Reshaping a minibinder for Leptospira guanylate kinase

A tyrosine on one helix of Leptospira guanylate kinase offers a binder both an aromatic ring to lean on and a hydroxyl to hydrogen-bond with. Around it lie loops with accessible backbone, nonpolar side chains and a rim of charges. This surface is our target, and the binder is a 65-residue miniprotein.

The target sequence is: MSAKLFVLSSVAGGGKSTLIDRIREKHPEIAFSISCTTRPPRPGDQEGVTYFFLTNEAFERGIQEGEFLEWARVHDFYYGTPRKYIEDCLSKDRSVIMDLDVQGAALVKEKLKEIAVTIFILPPSEVEWEKRLRGRGTDSEESIATRIRNGKLELARKNEFQYIIVNDDLEKAVAKLEHILLSGSKP

The starting binder is: SRPAYYVEAAKQFLEGFAPGLSDEEILRILLRIAKPADSPEVVRRILRYLRENYPELAELFEAAQ

Folding the sequences together gives this model.
Amino acid sequence: MSAKLFVLSSVAGGGKSTLIDRIREKHPEIAFSISCTTRPPRPGDQEGVTYFFLTNEAFERGIQEGEFLEWARVHDFYYGTPRKYIEDCLSKDRSVIMDLDVQGAALVKEKLKEIAVTIFILPPSEVEWEKRLRGRGTDSEESIATRIRNGKLELARKNEFQYIIVNDDLEKAVAKLEHILLSGSKP
Amino acid sequence: SRPAYYVEAAKQFLEGFAPGLSDEEILRILLRIAKPADSPEVVRRILRYLRENYPELAELFEAAQ
């Protein structure tokens, strides 16, 4: 069995979603695992694209019934990866892309060692990263400061990942990611 | 293609996580997946999958169209 779980992490503003979208268009044979959350949808969210949006009650039943490969509570909301979809893909020798934070990536790598391939998407510089966070224009200074603080903690963990891709030139980053995905997925 | 993404999301939800949800909860999520597509093709393909695998839910989904 040569199927892999490609676990992608980044910081907010790192450009991970664009890379994933490009790969999914080019390689539909690679599955994408959509996470569940109990947080309310925000502008830009879409059911079955960014998340499956569950009630707390439904999520907690899923925890009790072992429905999540990994899950965590972040502030007031749950986030989790549906287990069965991952298992079904692997049983069919189909690789899966997962979009997880650094904590989720570590949990999956520990559980599924040789199957999990961890990739960190790094912005080209700390200056450019902070500029991207501030340029959204919809966030308070307190919210931006919190994102910068949290992002620095995540950036400090980039060396826990098997691969680091600097997302400077989109096409080059896509090609590097594609190479990892295709090399890792081969029998 | 864009229709395949919506259909795949619906299948992923139904096959991977829908246990313990009521038919009403499942229907609500399926409709939220399908509605942004604004595509008869997406609705038809989801309905075909439901008829083959979840016939009672297929009736509810069709009626909501």

Every structure and binding outcome here comes from computation, and none has been measured.

That tyrosine is the target's Tyr85. At the start, the binder's first helix meets it through Glu8 and Gln12, while the second helix lies against the target loop bearing Glu47. Each step makes one or more swaps in the reference, meaning the best design so far.

What happens with E15Q/L21V/I29Y, which alters the first helix, the following loop and the second helix? Computed binding goes down sharply, and the starting design remains the reference. Binder Gln15, like the glutamate before it, only grazes target Lys84 and Asp88. Val21 is as peripheral as the binder's Leu21 was, and its Tyr29 rests on target Glu47 just as Ile29 did. These contacts do not explain the drop, and no single swap can be blamed.

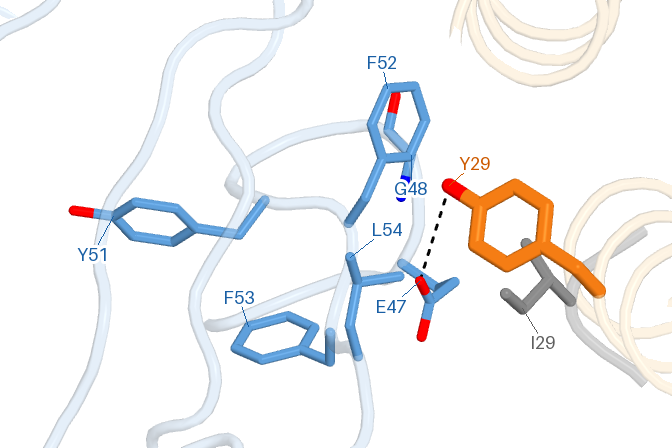
The I29Y swap, with the old side chain in gray, the new one in orange, and target residues including Glu47, Phe53 and Leu54 in blue. In every panel, a dashed line is a polar contact in that particular model; the text goes by what most predictions agree on, which may be fewer bonds.

How does I29T fare alone, in the second helix? It is predicted to be neutral and is not kept. Threonine preserves the contact with target Glu47, although binder Phe17 slips off target Leu54. Both isoleucine and threonine branch close to the backbone, which may be enough for this contact.

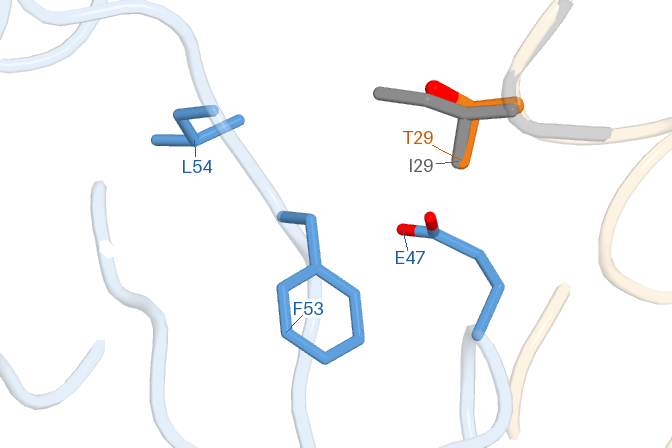
The I29T swap beside target Glu47, Phe53 and Leu54.

What about reversing a charge on the first helix with E15R? The binder is far less likely to bind, by the model, and the swap is dropped. Its Glu15 was only loosely near target Lys84 and Asp88, and the arginine variant cannot be placed reliably on the target. Repulsion from Lys84 is conceivable, but there are no new contacts to check that against.

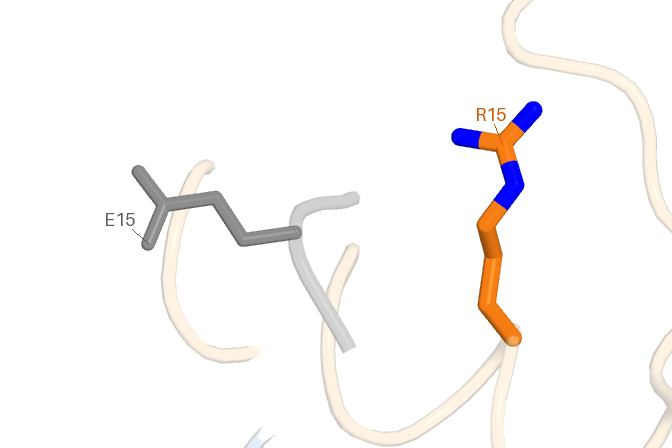
The E15R variant laid onto the earlier design's pose, with no target residue near enough to draw.

What does G20T do at the end of the first helix? It is expected to enhance affinity, and this design becomes the reference. Glycine offered only a backbone hydrogen bond to target Arg61. Threonine nestles against target Arg61, Glu65 and Glu67 and hydrogen-bonds to Glu67, while binder Phe17 leaves target Leu54. A methyl for packing and a hydroxyl for the carboxylate plausibly suit this charged edge.

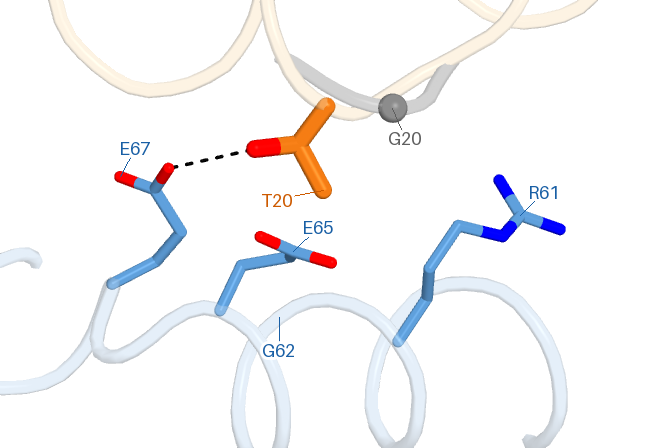
The G20T swap among target Arg61, Gly62, Glu65 and Glu67.

Where does R32M, in the second helix, take us? Computed binding goes down, so arginine stays. Binder Arg32 lay along target Glu47, formed a salt bridge with it and hydrogen-bonded to the backbone of target Phe53. Methionine retains only the packing, which suggests that the polar tip of arginine contributes something a nonpolar chain cannot.

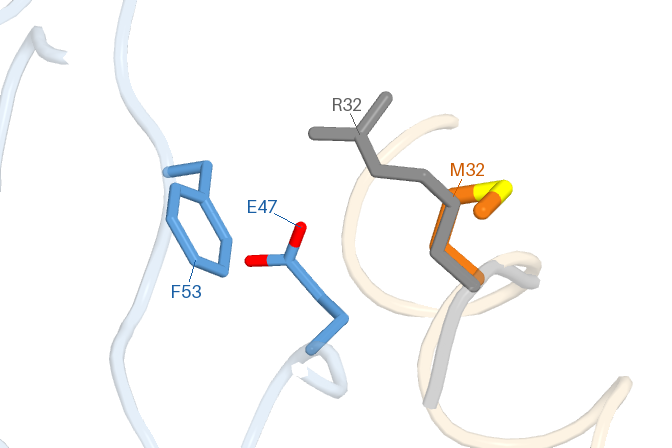
The R32M swap with target Glu47 and Phe53.

What would you expect of Q12W, in the middle of the first helix? It is predicted to be strongly deleterious and is discarded. Binder Gln12 hydrogen-bonded to the backbone of target Phe32 and Ile34 and fitted against Ile34, Phe52 and Tyr85. Tryptophan touches only Tyr85. An amide can both donate and accept hydrogen bonds, whereas the bulky indole only donates and probably cannot settle against that backbone.

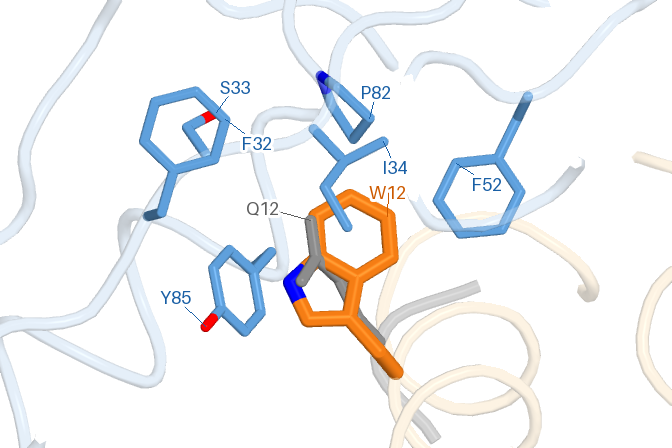
The Q12W swap with target Phe32, Ser33, Ile34, Phe52, Pro82 and Tyr85.

And G16S, one turn further along? This swap is expected to help, and it joins Thr20 in the reference. Glycine lay just within reach of target Glu67 and Lys84, and serine also brushes Pro82 and Tyr85. Such light contacts hardly explain the gain. Serine may fill a little space, or steady the helix by being less flexible than glycine.

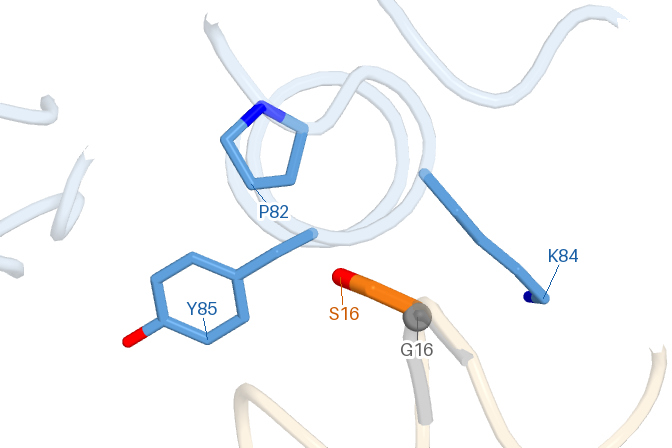
The G16S swap near target Pro82, Lys84 and Tyr85.

How does the first helix respond to Q12D? Computed binding falls steeply, and the reference stands. Aspartate keeps contact with target Tyr85 but loses glutamine's hydrogen bonds to the target backbone and its packing against Ser33, Ile34 and Phe52. Nearby contacts shift too, with binder Phe13 gaining target Cys36 and Pro82, and binder Ala9 leaving target Gly48. Aspartate is probably too short, and its charged side chain has no hydrogen to donate.

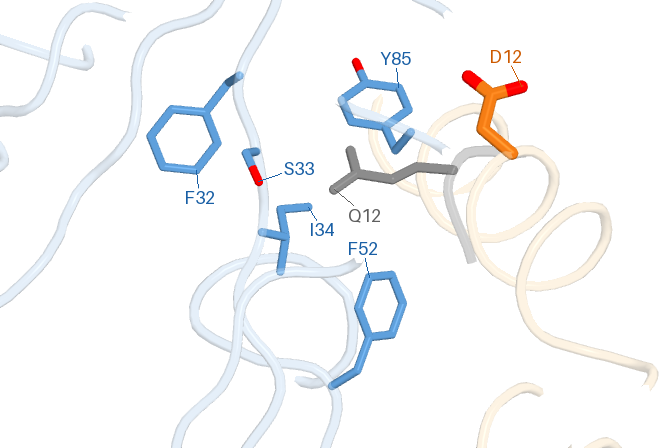
The Q12D swap with target Phe32, Ser33, Ile34, Phe52 and Tyr85.

What comes of L21Y, in the loop between the helices? Computed binding is about unchanged, and leucine stays in the reference. Leucine by now rests on target Ala58. Tyrosine keeps that contact, reaches target Leu54 and hydrogen-bonds to the Ala58 backbone. Added contacts need not bring a net gain, perhaps because the hydroxyl gives up water to make its bond.

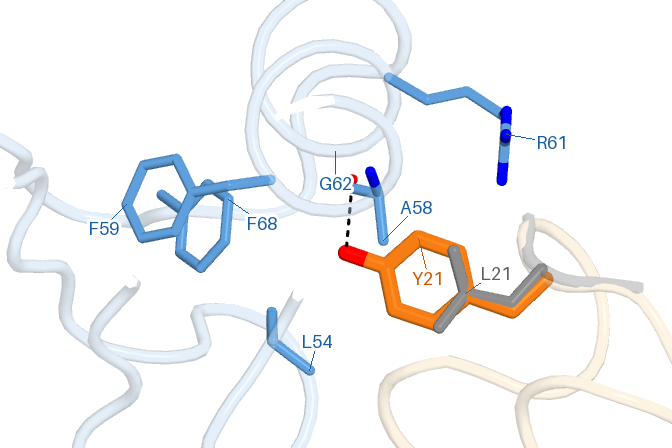
The L21Y swap with target residues including Leu54, Ala58 and Arg61.

What if the first helix takes an acid near its start, through Y5E? The swap is predicted to be neutral and is set aside. Binder Tyr5 leaned on target Arg24 and hydrogen-bonded to the backbone of target Glu25. Glutamate keeps only the Arg24 contact. Either the lost bond matters little, or attraction to the arginine makes up for it.

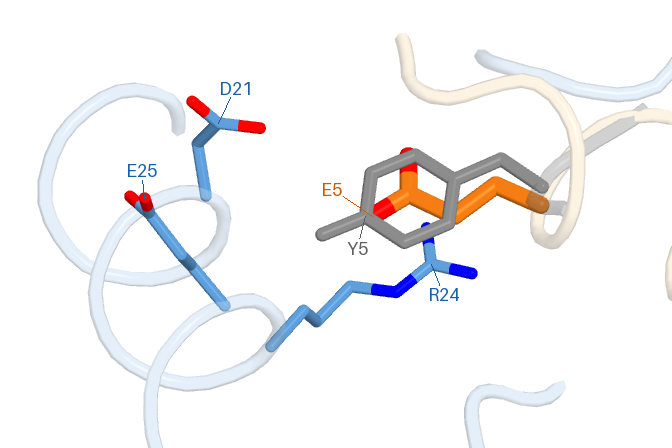
The Y5E swap beside target Asp21, Arg24 and Glu25.

How about I33K, in the second helix? It is expected to hurt badly and is not carried forward. Isoleucine sat against target Glu47, but lysine finds no lasting partner, despite its opposite charge. Binder Arg32 also loses its bond to the backbone of target Phe53. The branched, nonpolar side chain seems to help seat this helix on the target loop.

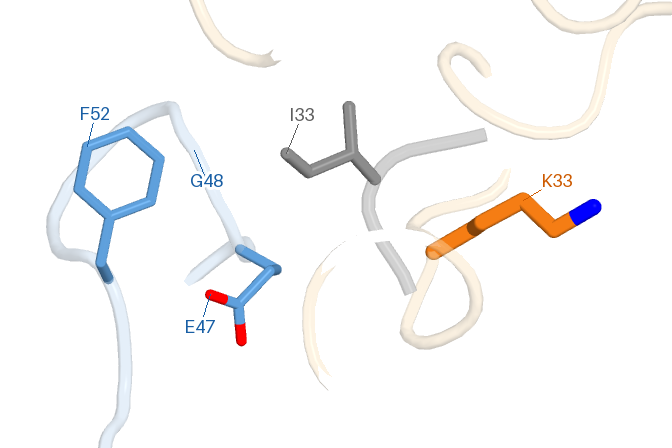
The I33K swap with target Glu47, Gly48 and Phe52.

What is the joint effect of Y5Q/T20S/I29R, spread over both helices? The set is expected to reduce affinity greatly, so the reference holds. Binder Gln5 stays on target Arg24 but lacks tyrosine's backbone bond. Binder Ser20 keeps the bond to target Glu67 and makes a backbone bond to Arg61, yet loses threonine's packing. Binder Arg29 retains target Glu47, adding Leu54 and a bond to the Phe53 backbone. The lost packing at position 20 is one candidate cause, but the swaps cannot be separated.

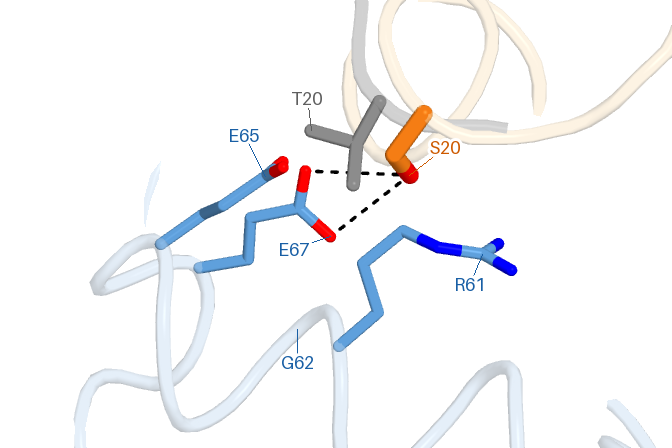
The T20S swap among target Arg61, Gly62, Glu65 and Glu67.

And what of Y5R/L21Y/P36V, which touches both helices and the loop? The binder is more likely to bind, by the model, and all three swaps enter the reference. Binder Arg5 trades tyrosine's backbone bond for one to target Asp21 and forms salt bridges with target Asp21 and Glu25, although it rests against the like-charged Arg24. Binder Tyr21 again adds target Leu54 and the bond to Ala58. Binder Val36 sits against target Gln46, which proline was by now only skimming. Since L21Y alone was predicted to be neutral, the gain may come from the other swaps or from the combination.

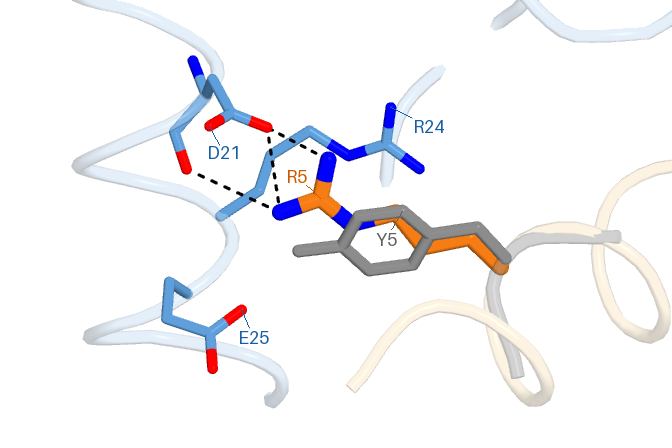
The Y5R swap beside target Asp21, Arg24 and Glu25.

What follows from E15S, on the first helix? Computed binding holds about level, and glutamate is retained. Binder Glu15 in this reference sits near the like-charged target Asp88, while serine only brushes target Lys84, Tyr85 and Asp88. The acid therefore looks dispensable, and the earlier result with E15R more likely reflects the arrival of arginine than the loss of glutamate.

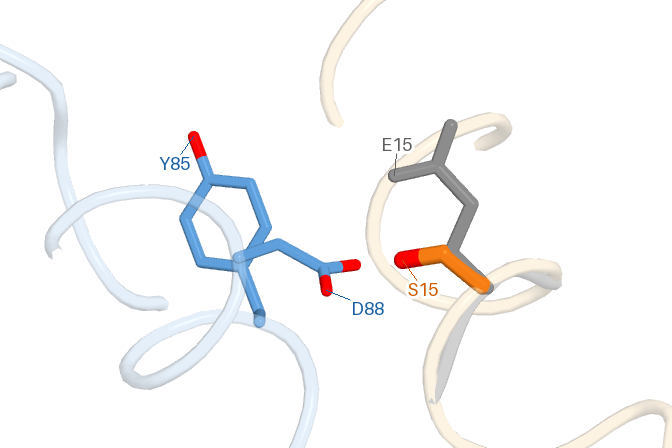
The E15S swap near target Tyr85 and Asp88.

How does Q12Y play out in the middle of that helix? It is predicted to be deleterious, and glutamine stays. Tyrosine keeps glutamine's packing partners and the bond to the target's Ile34 backbone, and adds target Pro82 and a bond to Ser33. However, the bond to the target's Phe32 backbone disappears, as does that from binder Arg5 to the backbone of target Asp21. Preserving much of glutamine's role may be why tyrosine costs less than tryptophan or aspartate did.

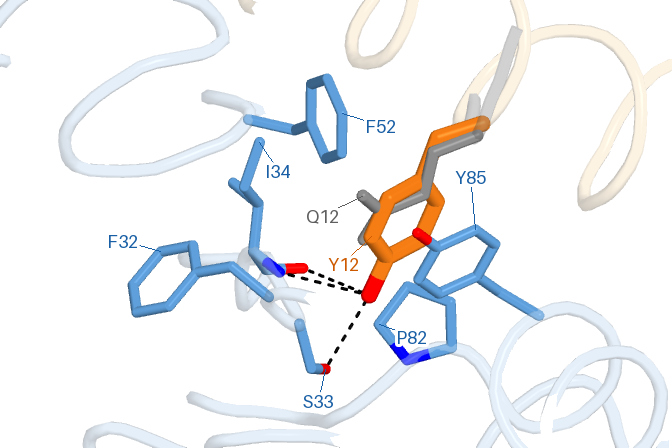
The Q12Y swap with target Phe32, Ser33, Ile34, Phe52, Pro82 and Tyr85.

What do you make of R2G/E8L/F17M, all on the first helix? Computed binding goes down by a wide margin, and none of the swaps is kept. Binder Gly2 loses the salt bridges to target Asp21 and Glu25. Binder Leu8 loses the hydrogen bond to target Tyr85 and the salt bridge to Arg94. Binder Met17 holds target Glu67, Phe68 and Pro82 but gives up Cys36, and binder Arg5 also sheds contacts. The loss of charge pairing is a plausible cause, though each swap's share is unknown.

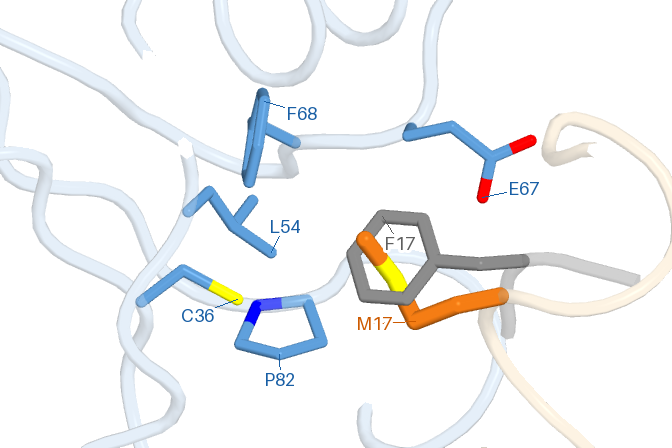
The F17M swap with target Cys36, Leu54, Glu67, Phe68 and Pro82.

What does E25Y bring, early in the binder's second helix? It is expected to leave affinity about the same, so the reference is unchanged. Binder Glu25 formed a salt bridge with target Arg61. Tyrosine instead lies on target Leu54 and Ala58 and hydrogen-bonds to the Thr55 backbone, while binder Tyr21 exchanges target Leu54 for Arg61. This looks like an even trade.

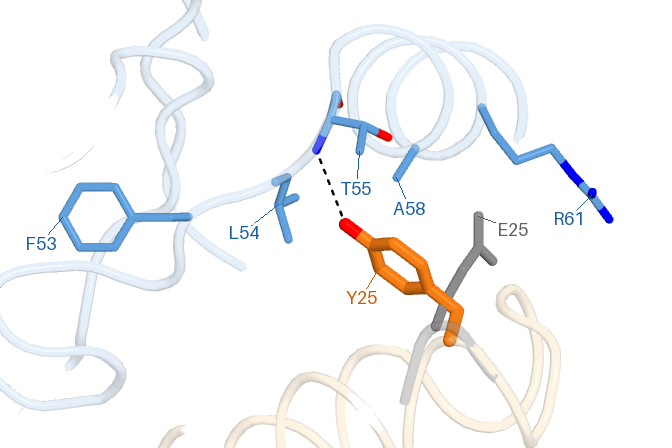
The E25Y swap with target Phe53, Leu54, Thr55, Ala58 and Arg61.

The best design overall thus carries Y5R/G16S/G20T/L21Y/P36V. By the model it is far more likely to bind than the starting design, and its interface is predicted with confidence.

Its sequence is: SRPARYVEAAKQFLESFAPTYSDEEILRILLRIAKVADSPEVVRRILRYLRENYPELAELFEAAQ

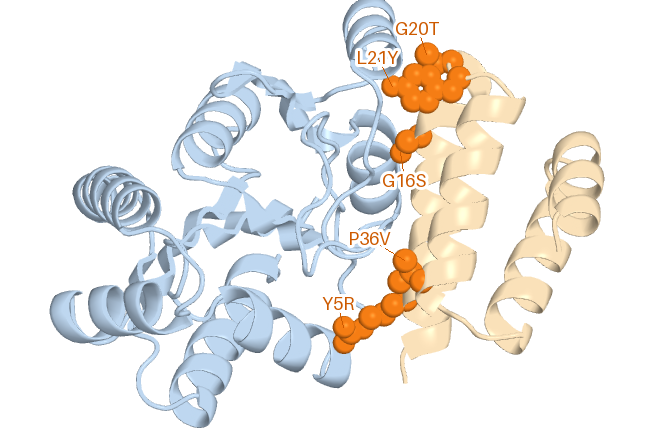
The whole final complex, with the target in pale blue, the binder in pale orange and the side chains that differ from the start as orange spheres.

So what does this target want from a binder? At the center, the predictions favor glutamine at binder position 12, where its amide pairs with the backbone of target Phe32 and Ile34. Beside it, binder Phe13 and Phe17 cover the nonpolar surface around target Phe52, Phe68 and Pro82, though neither is tested alone. Small hydroxyl-bearing residues, serine at 16 and threonine at 20, are favored over glycine. On the second helix, the predictions favor arginine at 32 and nonpolar isoleucine at 33 against target Glu47.

At the rim, the favored design pairs its Arg2 and Arg5 with target Asp21 and Glu25, and its Glu8 with target Tyr85 and Arg94, although the support comes from combined swaps. Binder positions 5, 21, 25 and 29 each tolerate a single swap of quite different chemistry, and position 15 accepts serine. The predictions argue against an aromatic residue or aspartate at 12, arginine at 15, methionine at 32 and lysine at 33.